Interviewer: The target is ribosomal silencing factor RsfS from Aminobacteriaceae.

Target sequence: MSDKKELVNQYMFLLDALADKRGLDITLMDLGEKSTISDTFILVTANSDIHMGTLLNATEEALDKKGVSSIIEGRNSTQWCLIDAGNIVIHIFSRKGREFYHLEKVWGDCPSYSYEYLD

Starting minibinder: SEGLSEEEREEIAEEIRELFDELLEELRGVEDMQEEARMLYDFLMRRAEERGLARRAINVFRRLVGLFREALQ

Designer: All structures and binding effects here, however plausible, are computed rather than measured.

Interviewer: What happens with the binder mutations F to N at position 43 and F to W at position 68?

Designer: They are predicted to destabilize the complex. Originally, F43 lies against target I37, L82, D84 and V89, and F68 against target Y101. The mutant cannot be placed reliably, but polar asparagine probably suits that largely hydrophobic patch poorly.

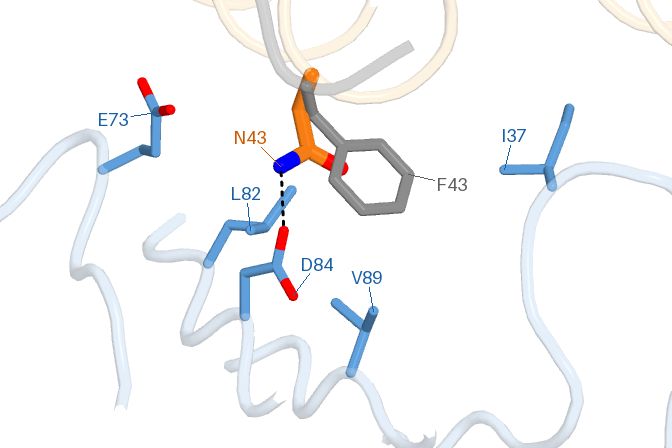
F to N at position 43, old side chain gray and new orange, with target I37, L82, D84 and V89 in blue. The close-ups each come from a single predicted structure, whose polar contacts are dashed; the text follows the consensus of the predictions, so the two can differ.

Interviewer: And F to H at position 43, with R to M at position 47?

Designer: Strong destabilization is predicted. The binding geometry is uncertain, but histidine is more polar than phenylalanine, and methionine cannot reproduce R47's salt bridge to target D84. Either could matter.

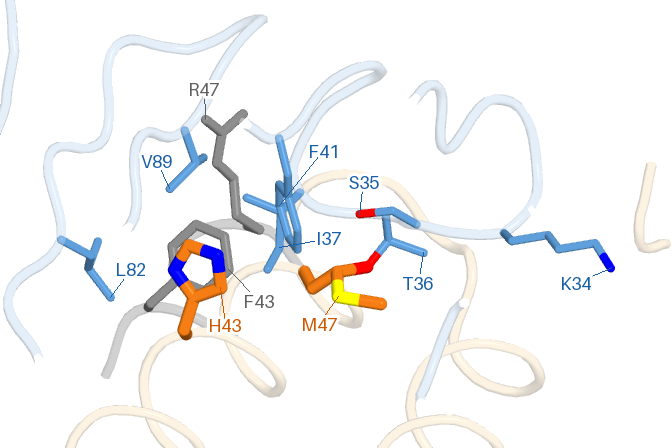
F to H at position 43 and R to M at position 47, with target I37, F41, L82 and V89.

Interviewer: What about L to D at position 40 and R to L at position 56?

Designer: This pair is predicted to destabilize the complex greatly. In the baseline, L40 rests on target W80, while R56 touches target T36 and hydrogen-bonds to the backbone of target E33. No dependable structure emerges, though burying a charge against tryptophan is probably costly.

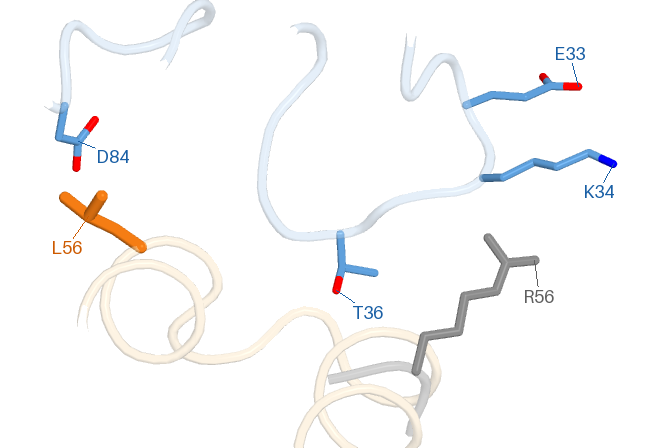
R to L at position 56, overlaid on the baseline pose, with target E33, K34 and T36.

Interviewer: How about A to L at position 57 and L to M at position 67?

Designer: They are predicted to stabilize the complex, and both enter the baseline. Position 57 only grazes the target either way. M67 keeps leucine's contacts with target Y101 and V106 and adds W80 and L103. Its flexible chain may fit this hydrophobic surface better, although binder E70 loses its salt bridge to target K105.

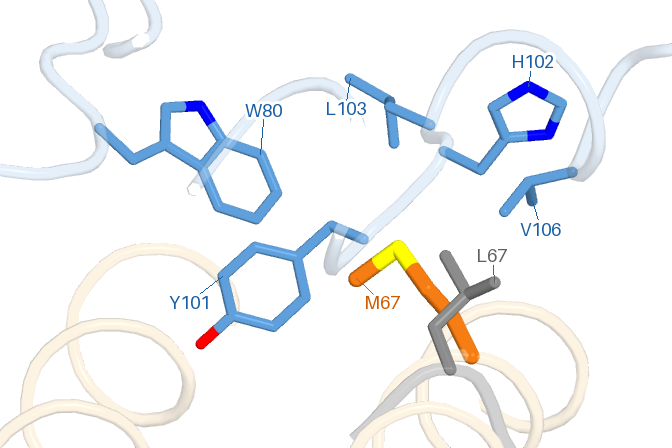
L to M at position 67, with target W80, Y101, L103 and V106.

Interviewer: Suppose L to D at position 40 comes with L to F at position 44?

Designer: The prediction is severe destabilization. The leucines meet target W80 and I37, respectively, and their replacements cannot be located confidently. Both mutants carrying D40 fare badly, which casts suspicion on aspartate without isolating it.

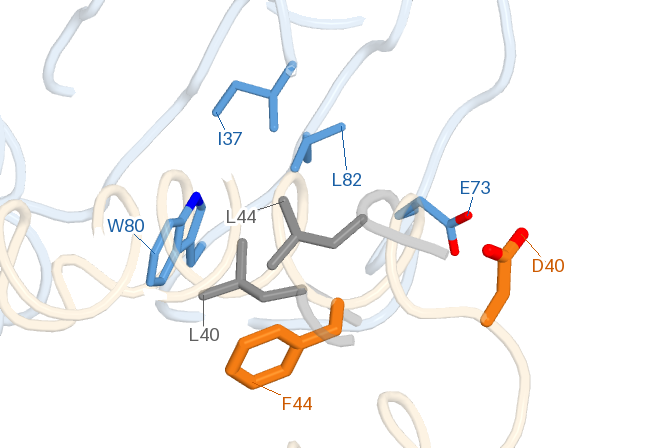
L to D at position 40 and L to F at position 44, overlaid on the baseline pose, with target I37 and W80.

Interviewer: And R to L at position 51, with A to V at position 71?

Designer: These are predicted to destabilize the complex sharply. Position 51 trades a hydrogen bond to target N87 for contact with target I37. V71 still meets target F100 and Y101, but binder M67 loses target L103, perhaps because branched valine disturbs the nearby fit.

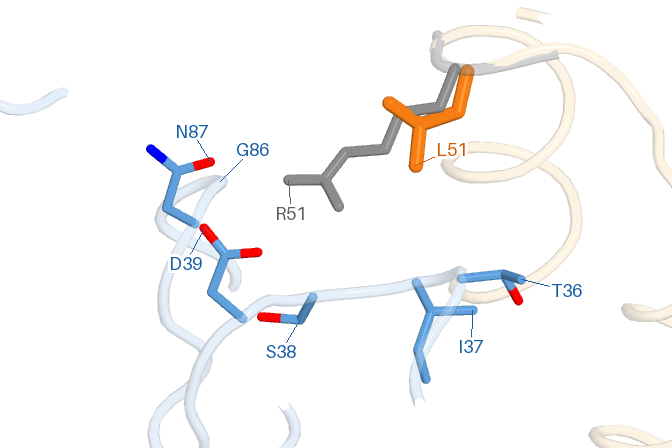
R to L at position 51, with target I37 and N87.

Interviewer: What do L to F at position 40 and R to K at position 51 do?

Designer: Destabilization is predicted. F40 reaches beyond target W80 to L82 and W107, but binder F43 loses target I37 and binder L64 loses target W107, suggesting crowding. K51 also lacks the hydrogen bond to target N87.

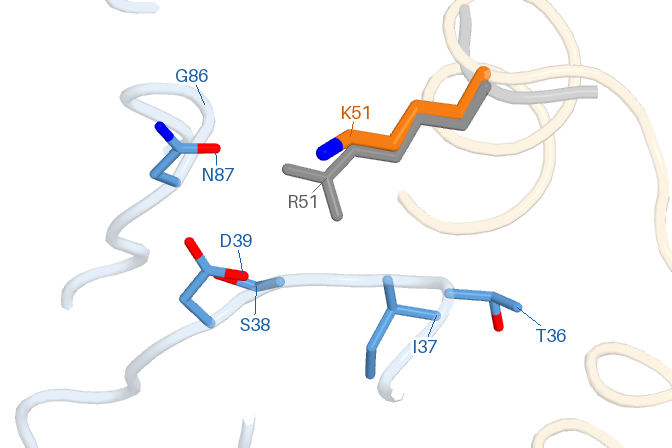
R to K at position 51, with target T36 and N87.

Interviewer: And L to W at position 40, with R to K at position 46?

Designer: That is predicted to destabilize the complex substantially. W40 keeps target W80 and adds H91, Y101, L103 and W107, yet binder F43 again loses target I37. K46 retains arginine's salt bridge to target D84, but neither its bridge to E73 nor its contact with I71. More contacts need not mean a better fit.

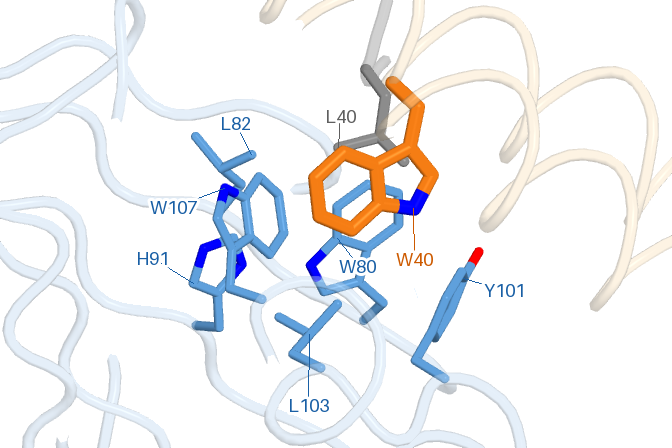
L to W at position 40, with target W80, H91, Y101, L103 and W107.

Interviewer: What about D to P at position 42 and F to I at position 68?

Designer: A large destabilization is predicted. P42 removes a like-charge pairing with target E73, and I68 still touches target Y101. However, proline may distort the binder's second helix, where E36 loses its hydrogen bond to target Y101 and L44 loses target I37.

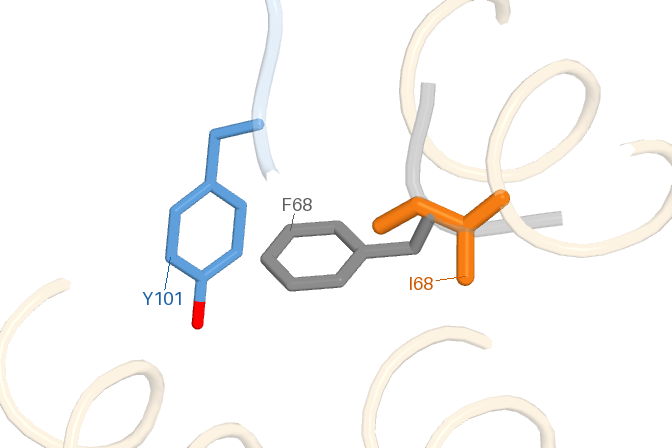
F to I at position 68, with target Y101 and the old binder overlaid on the new pose.

Interviewer: And D to L at position 42, with A to M at position 54?

Designer: Predicted stability is essentially unchanged, so the baseline stays. L42 removes the negative charge beside target E73 but hardly reaches that residue. Position 54 makes no lasting contact before or after.

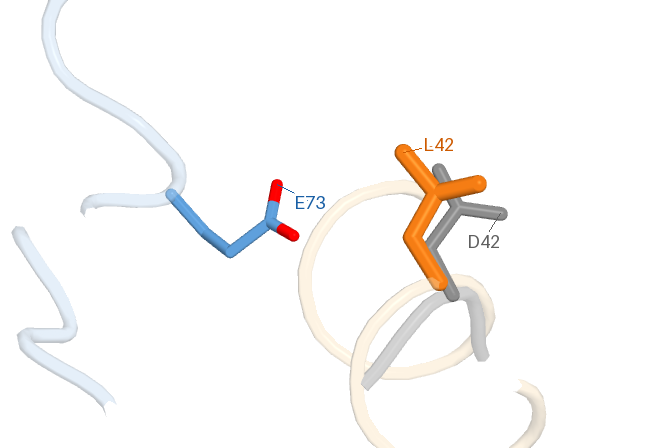
D to L at position 42, with target E73.

Interviewer: How do F to S at position 43 and R to K at position 56 fare?

Designer: They are predicted to destabilize the complex. The binder shifts, and neither new residue holds a contact. Serine is probably too small and polar for the patch around target L82, while K56 gives up arginine's contacts with target T36 and the K34 backbone.

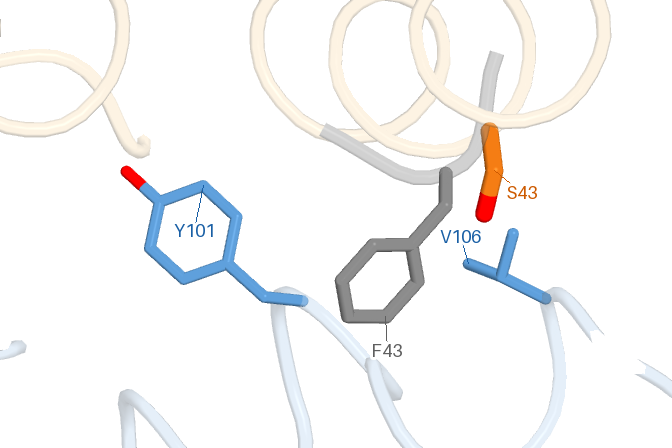
F to S at position 43, with target Y101 and V106 and the old binder overlaid on the new pose.

Interviewer: What about M to L at position 33 and R to K at position 47?

Designer: The complex is predicted to be strongly destabilized. Position 33 moves from target F100 to Y101. K47 keeps the salt bridge to target D84 but drops a hydrogen bond to the target's I37 backbone. Binder M39 and V60 lose target L82 and I37, respectively, so the cost may be distributed.

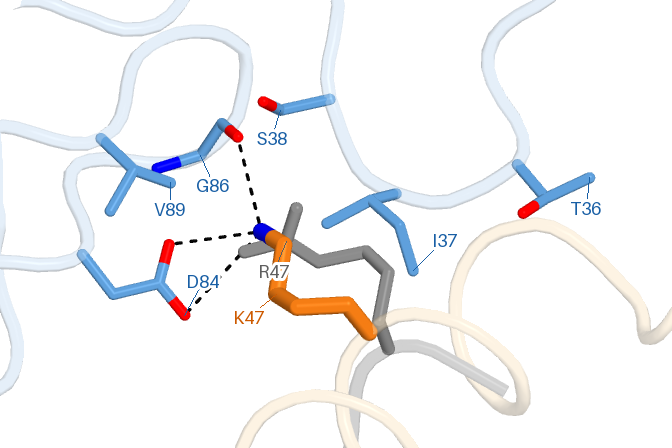
R to K at position 47, with target I37, D84 and G86.

Interviewer: And E to H at position 36, with D to N at position 42?

Designer: This mutant is predicted to stabilize the complex and becomes the baseline. H36 preserves contact with target W80 and the hydrogen bond to target Y101, losing a bond to S77 but gaining contact with Q79. Its ring may suit those aromatic neighbors, while neutral N42 may relieve repulsion from target E73. Neither mutation can take sole credit.

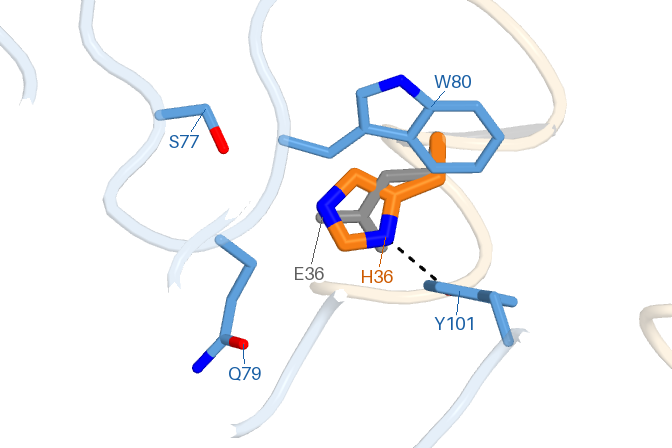
E to H at position 36, with target S77, Q79, W80 and Y101.

Interviewer: What follows from R to S at position 63 and A to D at position 71?

Designer: Marked destabilization is predicted. S63 loses arginine's hydrogen bond to the target's V106 backbone and its salt bridge to target D109. D71 loses target Y101 and sets a charge against target F100, which is probably unfavorable.

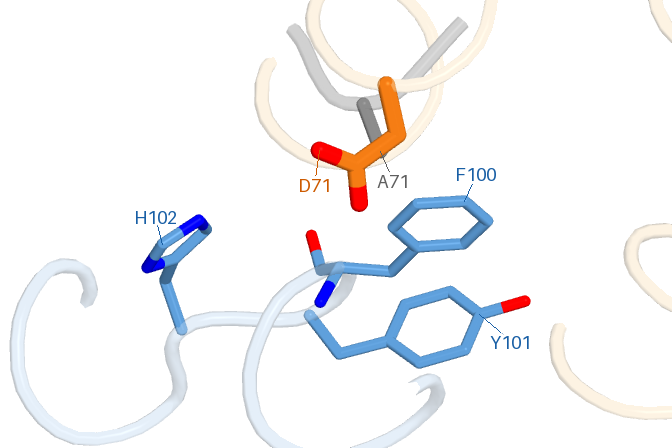
A to D at position 71, with target F100 and Y101.

Interviewer: And M to W at position 33, with M to V at position 39?

Designer: Together they are predicted to destabilize the complex greatly. W33 still meets target F100, but shorter V39 loses target W80, as does binder M67. Leaving that tryptophan less covered may outweigh contacts gained elsewhere.

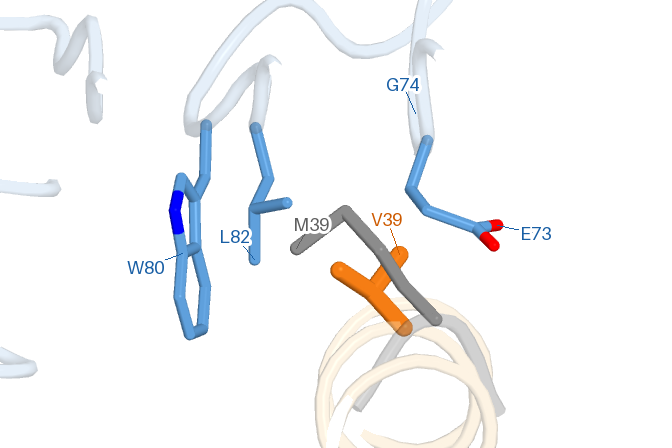
M to V at position 39, with target E73, W80 and L82.

Interviewer: How about R to A at position 47 and L to A at position 57?

Designer: Stabilization is predicted, and both carry forward. A47 keeps target I37 but gives up arginine's backbone hydrogen bonds and its salt bridge to target D84. Binder R51 switches from target N87 to D84, possibly compensating, while binder D32 and N42 gain hydrogen bonds to target Q79 and E73, respectively. Position 57, alanine again, remains peripheral.

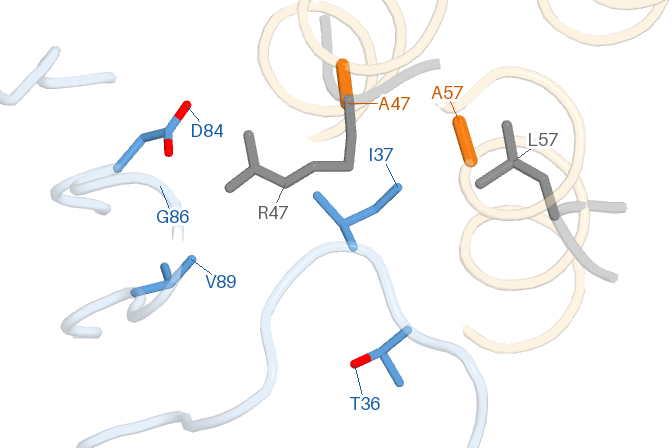
R to A at position 47 and L to A at position 57, with target T36, I37, D84 and G86.

Interviewer: And M to W at position 33, with A to W at position 57?

Designer: They are predicted to destabilize the complex severely. W33 keeps target F100 but loses Y101, and W57 finds no consistent partner. Binder R56 and M67 lose target S35 and L103, respectively. These modest changes do not fully explain so large an effect.

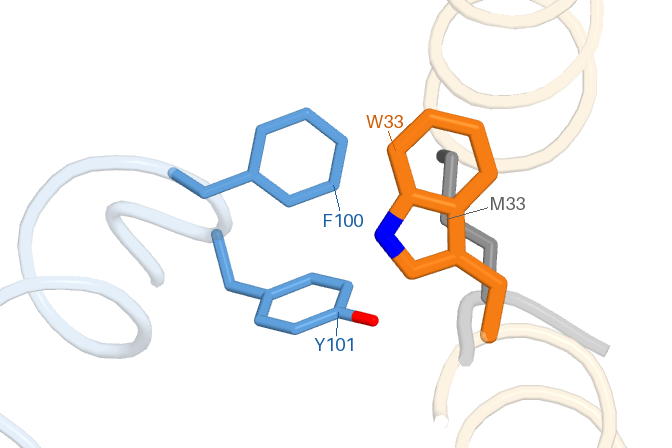
M to W at position 33, with target F100 and Y101.

Interviewer: Which design is best overall?

Designer: The one combining E to H at position 36, D to N at position 42, R to A at position 47 and L to M at position 67. Its complex is confidently modelled and predicted to be far more stable than the starting one.

Its sequence: SEGLSEEEREEIAEEIRELFDELLEELRGVEDMQEHARMLYNFLMRAAEERGLARRAINVFRRLVGMFREALQ

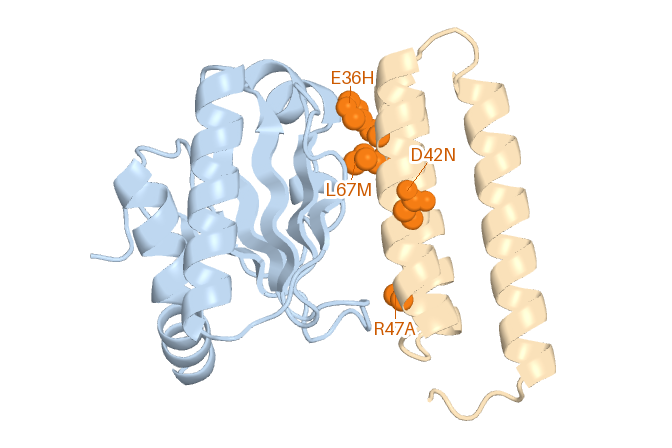
The whole final complex, target pale blue and binder pale orange, with side chains that differ from the start as orange spheres.

Interviewer: What does this target want from a binder?

Designer: The predictions favor a closely fitted hydrophobic center: aromatic F43 against target I37, L82 and V89, with medium-sized M39, L40 and M67 around target W80. Around it, they favor H36 hydrogen-bonding to target Y101, neutral N42 beside target E73, R46 and R51 pairing with the acidic patch at target D84, and R56 and R63 reaching the target's backbone. Position 47 can be small, apparently when R51 takes over its salt bridge.

Because the mutations come in pairs, individual blame is tentative. Still, the predictions discourage polar replacements at binder position 43, aspartate at 40 or 71, bulky rings at 33 or 40, proline at 42, and shorter side chains at 39 or 63.